The target was Escherichia coli protein McbG: MDIIEKRITKRHLSESELSGVNYYNCIFERIQLDNFNFRDCEFEKCRFVNCSIKNLKLNFFKLIDCEFKDCLLQGVNAADIMFPCTFSLVNCDLRFVDFISLRLQKSIFLSCRFRDCLFEETDLRKSDFTGSEFNNTEFRHSDLSHCDFSMTEGLDINPEINRILSIKIPQEAGLKILKRMGVVVGG

The starting design was a helical minibinder of 94 residues: SLIDKLIDLAREMARELRENDDLFRKYRPFAVLAYQSLLQMQAEGDFDEDDIEQIRERFREVLRKHARESGEDDEEEDLEEFFEEIMDRLEEEL

Predicted starting complex, target first:
Amino acid sequence: MDIIEKRITKRHLSESELSGVNYYNCIFERIQLDNFNFRDCEFEKCRFVNCSIKNLKLNFFKLIDCEFKDCLLQGVNAADIMFPCTFSLVNCDLRFVDFISLRLQKSIFLSCRFRDCLFEETDLRKSDFTGSEFNNTEFRHSDLSHCDFSMTEGLDINPEINRILSIKIPQEAGLKILKRMGVVVGG
Amino acid sequence: SLIDKLIDLAREMARELRENDDLFRKYRPFAVLAYQSLLQMQAEGDFDEDDIEQIRERFREVLRKHARESGEDDEEEDLEEFFEEIMDRLEEEL
Repeated sequence: MDIIEKRITKRHLSESELSGVNYYNCIFERIQLDNFNFRDCEFEKCRFVNCSIKNLKLNFFKLIDCEFKDCLLQGVNAADIMFPCTFSLVNCDLRFVDFISLRLQKSIFLSCRFRDCLFEETDLRKSDFTGSEFNNTEFRHSDLSHCDFSMTEGLDINPEINRILSIKIPQEAGLKILKRMGVVVGG
Repeated sequence: SLIDKLIDLAREMARELRENDDLFRKYRPFAVLAYQSLLQMQAEGDFDEDDIEQIRERFREVLRKHARESGEDDEEEDLEEFFEEIMDRLEEEL
């Protein structure tokens, strides 16, 4: 079933499962998705604005050229998002969101709050994290080369398990990298 | 709240496992599963010290569902150990 160029503003969708639904160029505003199961669903050129998305289960899920703005994302395991996967996050709050084995080169993740999130085996080369905050959030076995982490807070990157060629980072994050390498920083 | 304490304990345990890469990868999916379960319980109502056994049974339900869906029986014992450790730490703080 294809849904094209619709503005969707229902405030709450409780526990549900959707299968075989394709959204093209749709706008989701102030939508609440709690305990949703998506199977064989595709979102292309969709925008999610001021949405709350919790406890998603994804099976054969496609996300192409989508934008999330001012959204809350909690308890999402993104391991089954199909390639190609392109999306941006602007001013989003993420908690327990795992990005696993994704190709997210040149992604836009501006002014987001990542809390208890994980990036595992993720290709993030040349991505923009400007203005984002990190709390108990890890990058593991990921390629962060040429990422822009300007004006970020709480960034803690382990250089022994990630590729970090030419990353742009604030001084605090640089000091944390030095401390992980055994350097005592003093003044 | 009791659920907030359980969430914090699960985070602490996940952080302690970071020093062993094999264990971290093994238990991180269980931490996400625990978090999702705790969010569900939080939506259902208030829990307190008298509800500890009900919370344990909820974790056992999650364990049984995971075993049916995964088909990997060797993970069931490790998942049960993870949940029981969370509950044991909660009871020590009470």

The site ran across the target's strands and adjoining loops. It combined hydrophobic Phe96 and Leu118 with polar Asn35, Asn55, Gln74 and Asn136, acidic Asp98, Asp116 and Glu138, and basic residues including Arg95 and Arg140. All structures and outcomes here were predicted by a model, not measured in experiments.

Round 1 combined Phe24→Trp and Tyr35→Ile in the binder's second helix, and ranked as poorly as the starting design. The model could not place either design reliably on the target, so there were no contacts to compare. The start remained the running best.

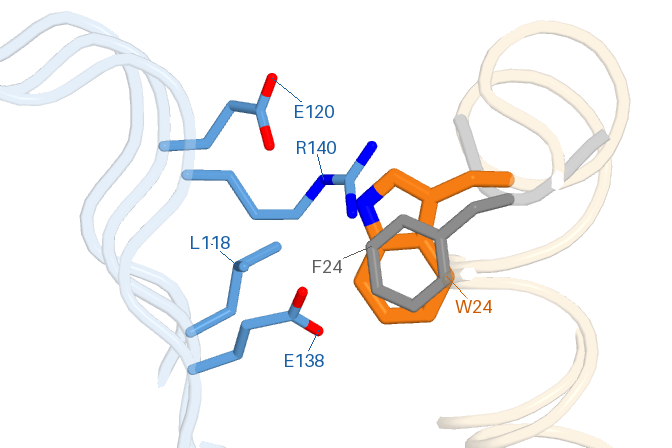
Phe24→Trp is shown with the old side chain in gray, the new one in orange, and target Leu118, Glu120, Glu138 and Arg140 in blue. The close-ups each come from a single predicted structure, whose polar contacts are dashed; the discussion ignores those that don't recur across predictions.

In round 2, Gln36→Phe in the second helix left the ranking just as low. Trading an amide for an aromatic ring produced no dependable binding mode.

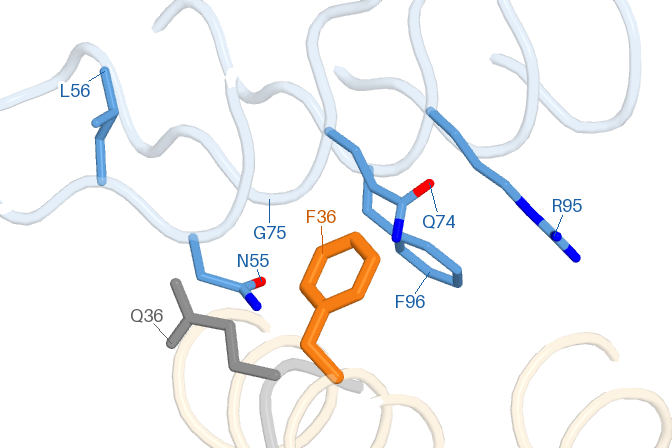
Gln36→Phe is shown with target Asn55, Gln74, Gly75 and Phe96.

Round 3 made Arg18→His in the first helix with Arg28→Trp and Val32→His in the second, and scored level with the start. Two positive charges gave way to rings, but the binder's placement stayed uncertain.

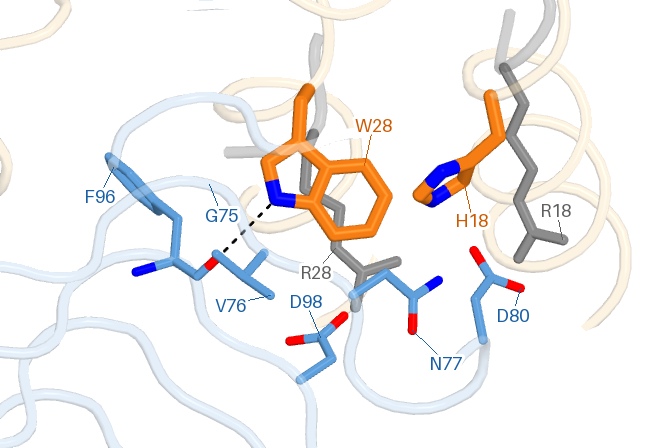
Arg28→Trp and Arg18→His appear with target Asn77, Asp80, Phe96 and Asp98, with the old binder overlaid on the new pose.

Round 4 paired Arg28→Phe with Leu39→Gln, both in the second helix. By the model, binding was no more likely. Adding a hydrophobic side chain at one position and removing one at another left the docking unresolved.

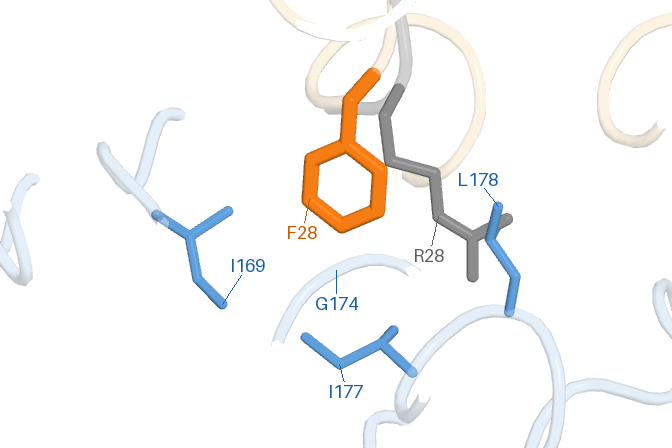
Arg28→Phe appears with target Ile169, Gly174, Ile177 and Leu178, with the old binder overlaid on the new pose.

Glu72→Arg, a charge reversal in a binder loop, ranked no higher in round 5. No trustworthy interface emerged.

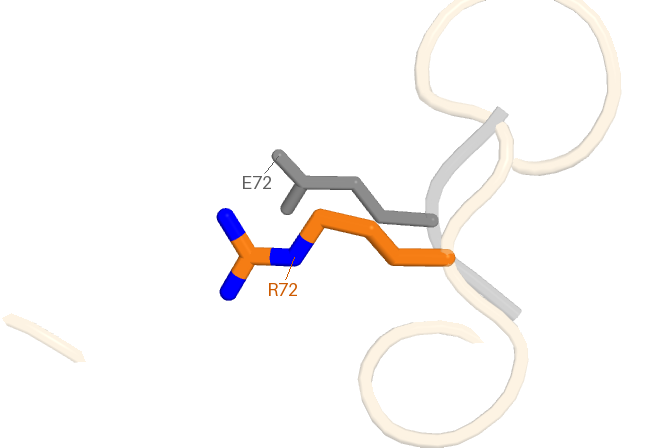
Glu72→Arg is shown with the old binder overlaid on the new pose and no target residue near enough to draw.

Round 6 tried Arg28→Ile, which scored as poorly as the start. A branched hydrocarbon here did no more to settle the binder than the aromatic replacements had.

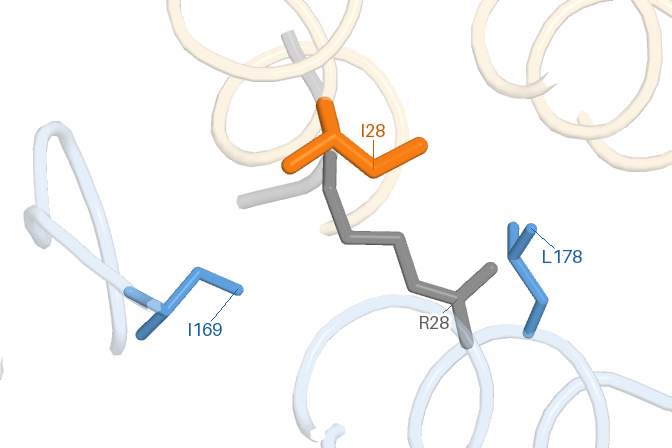
Arg28→Ile appears with target Ile169 and Leu178, with the old binder overlaid on the new pose.

In round 7, Arg18→Thr made no difference to the ranking. With this short, neutral side chain in the first helix, the binder's position was still in doubt.

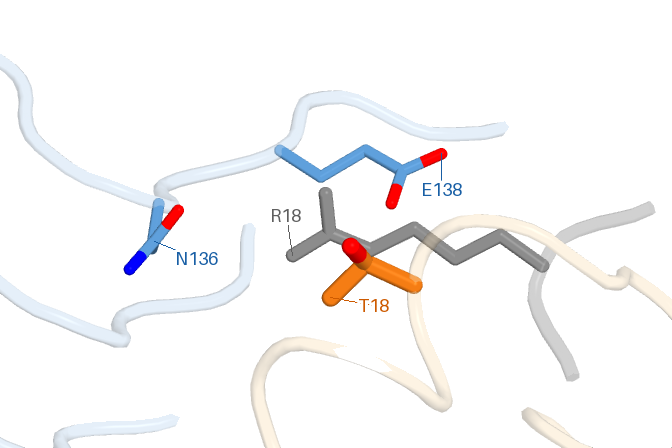
Arg18→Thr is shown with target Asn136 and Glu138.

Round 8 joined Ala31→Met in the second helix to the loop edits Glu72→Asp and Asp73→Glu, and ranked equally low. A longer hydrophobic side chain and swapped acids yielded no reliable complex. None of the edits so far was kept.

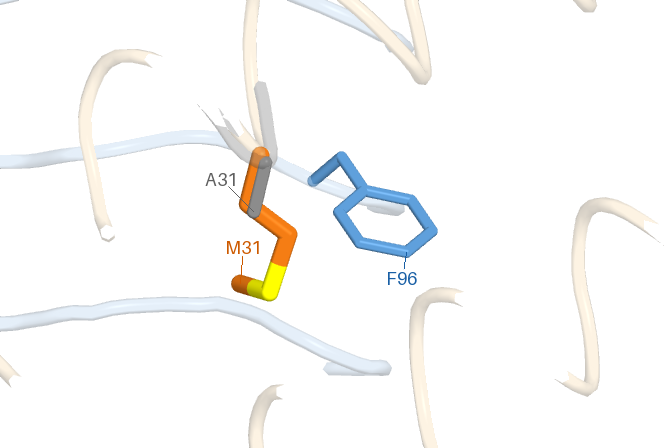
Ala31→Met is shown with target Phe96.

Round 9 introduced Arg11→Glu in the first helix, and was predicted to improve binding greatly. The binder now took up a credible position, with Glu11 resting against target Phe96. Glu11 also lay near target Asp116, an unfavorable pairing of acids, so these contacts alone did not explain the gain. One possibility is that glutamate suited the neighborhood of target Arg95, which would repel arginine. This design became the running best.

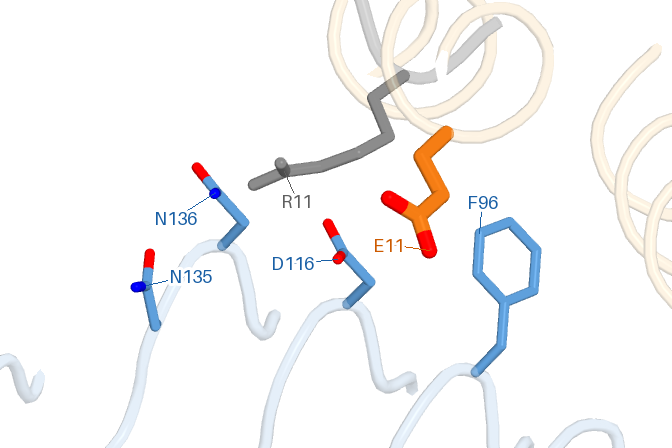
Arg11→Glu is shown with target Phe96, Asp116, Asn135 and Asn136.

Round 10 added Asn20→Asp in a loop and Gln40→Glu in the second helix, and ranked higher. Binder position 20 had no consistent target contact before or after. Gln40 had leaned on target Asn35, whereas Glu40 formed a hydrogen bond to target Asn55 and a salt bridge with target Lys57. Binder His66 and Glu69 lost their links to that lysine, and Glu11 left target Phe96. The new charge pairing plausibly helped, although neither edit was tested alone. Both were carried forward.

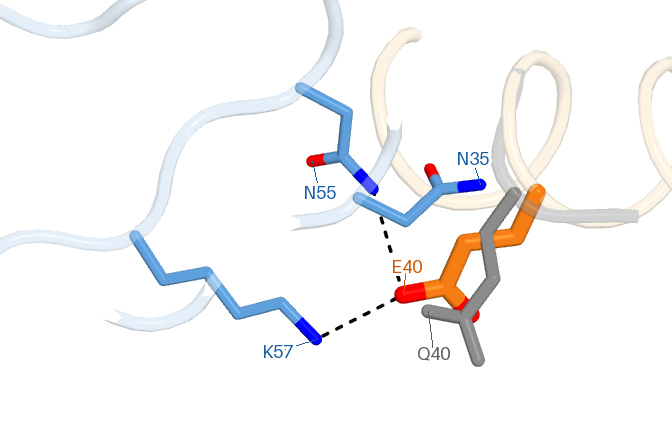
Gln40→Glu is shown with target Asn35, Asn55 and Lys57.

In round 11, Leu9→Val and Glu19→Lys in the first helix came with His66→Gln in the third. Together they scored above the running best and were kept. None of these positions steadily engaged the target in either design, and binder Glu40 lost its hydrogen bond to target Asn55. The contacts therefore left the gain unexplained, and no single edit could be credited.

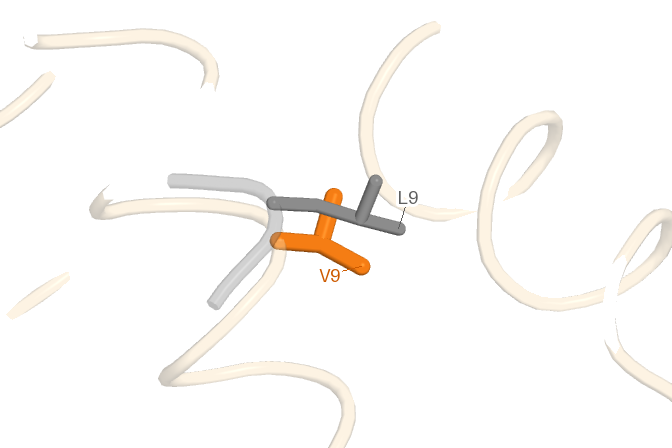
Leu9→Val is shown with no target residue near enough to draw.

Round 12 tried Ala43→Thr in the second helix, which was predicted to impair binding. Alanine had only grazed target Asn35, while threonine hydrogen-bonded to it. Binder Glu11, Arg18 and Asp21 also gained contacts with target Phe96, Arg140 and His141, respectively. These additions did not account for the decline. Threonine branches close to the backbone and may have suited the helix less well. Ala43 stayed.

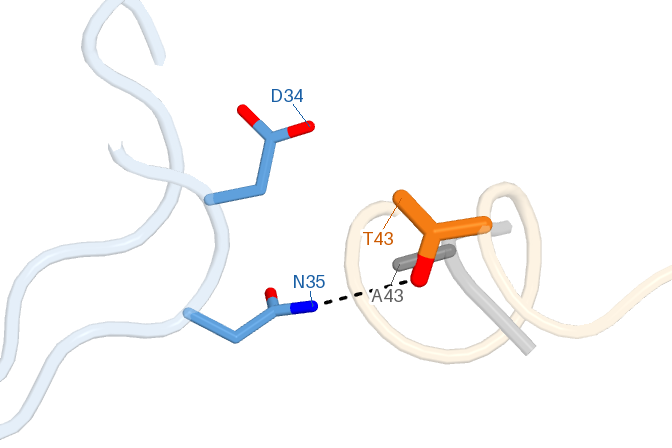
Ala43→Thr is shown with target Asp34 and Asn35.

Phe24→Leu in the second helix and Lys65→Gln in the third made up round 13. The pair ranked lower and was dropped. Phe24 had lain against target Leu118, Glu138 and Arg140, but leucine reached only Arg140. Binder Arg18 stopped packing against target Glu138, and binder Asp21 came unfavorably close to that acid, although Glu69 regained its salt bridge with target Lys57. Since position 65 made no lasting target contact, loss of the broad aromatic ring was the likelier cause, though it was not isolated.

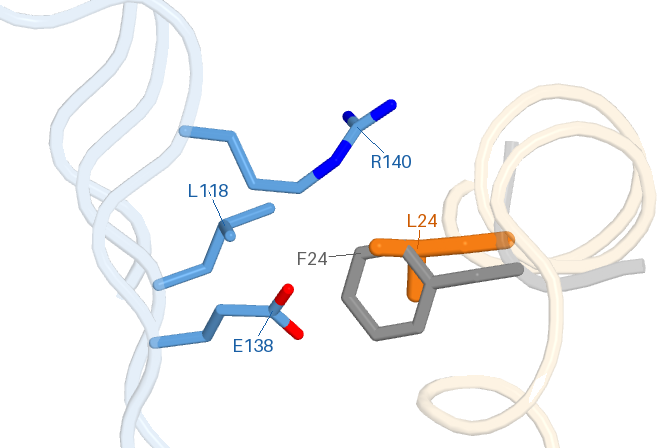
Phe24→Leu is shown with target Leu118, Glu138 and Arg140.

Round 14 tested Phe24→Trp alone, and the design was far less likely to bind, by the model. Tryptophan kept phenylalanine's partners, while binder Arg25 gained a salt bridge with target Glu120 and Glu40 recovered its hydrogen bond to target Asn55. Nothing in those contacts explained the fall, though the larger ring may have fitted awkwardly. In round 1, an already poor design could have masked such a cost. Phe24 was retained.

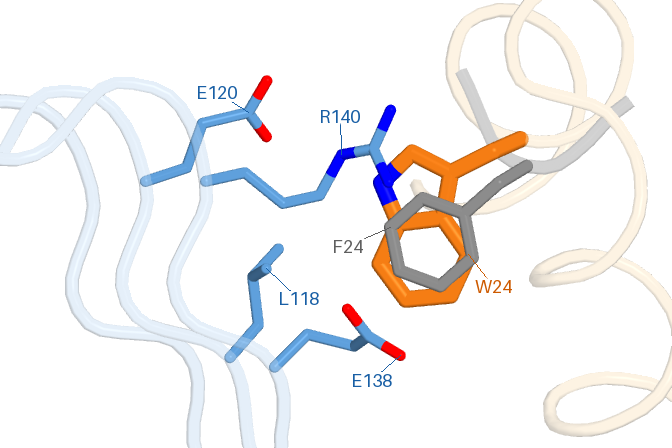
Phe24→Trp is shown with target Leu118, Glu120, Glu138 and Arg140.

In round 15, Arg15→Glu in the first helix was predicted to be severely damaging. Arginine had formed a salt bridge with target Asp116 and pressed against target Asn136, whereas glutamate merely brushed Asn136. Binder Arg18 also lost its hold on Asn136, and Leu39 came away from target Asn55. New contacts from binder Glu11 to target Phe96 and Asp116, and from Arg18 to target Arg140, did not compensate. Removing the positive partner of Asp116 probably unsettled this region, and the edit was discarded.

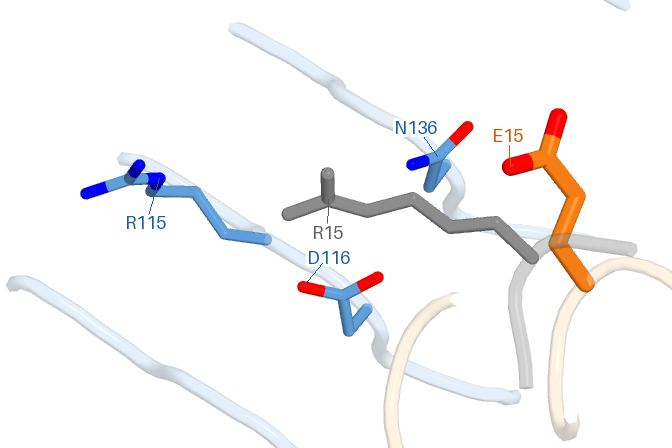
Arg15→Glu is shown with target Arg115, Asp116 and Asn136.

Round 16 made Ala43→His, which was predicted to be tolerated, ranking about level with the running best without replacing it. Histidine extended alanine's faint touch into packing against target Asp34 and Asn35, to no evident benefit. Bulk alone was thus unlikely to have been threonine's problem.

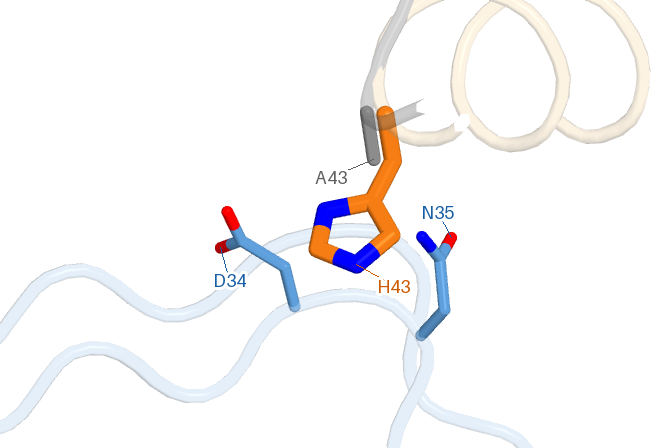
Ala43→His is shown with target Asp34 and Asn35.

The best design overall came from round 11: SLIDKLIDVAEEMARELRKDDDLFRKYRPFAVLAYQSLLEMQAEGDFDEDDIEQIRERFREVLRKQARESGEDDEEEDLEEFFEEIMDRLEEEL

It carried Leu9→Val, Arg11→Glu, Glu19→Lys, Asn20→Asp, Gln40→Glu and His66→Gln, and ranked far above the start, with moderate confidence in its predicted interface. In the final model, binder Glu11 formed a salt bridge with target Arg95 while remaining near Asp116. Binder Glu40 simply rested against target Asn35, so its polar contacts from round 10 were not consistent features.

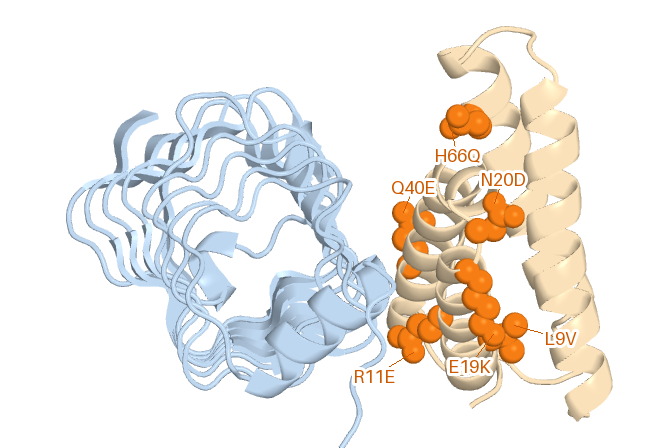
The whole final complex shows the target in pale blue, the binder in pale orange, and side chains that differ from the start as orange spheres.

For this target, the predictions favored an acid at binder position 11 near target Arg95, arginine at 15 facing target Asp116, and phenylalanine at 24 across target Leu118, Glu138 and Arg140. Glutamate at 40 was favored only as part of a pair, and alanine sufficed at 43.

Other binder residues supported the modelled interface but were not varied once it had formed. Arg18, Asp21 and Arg28 paired with the opposite charges of target Glu138, Arg140 and Asp98, respectively. Ala14, Arg28, Val32 and Tyr35 covered target Phe96, while Gln36 and Leu39 met target Asn55. The predictions argued against glutamate at 15, tryptophan and probably leucine at 24, and threonine at 43, even where those designs gained new contacts.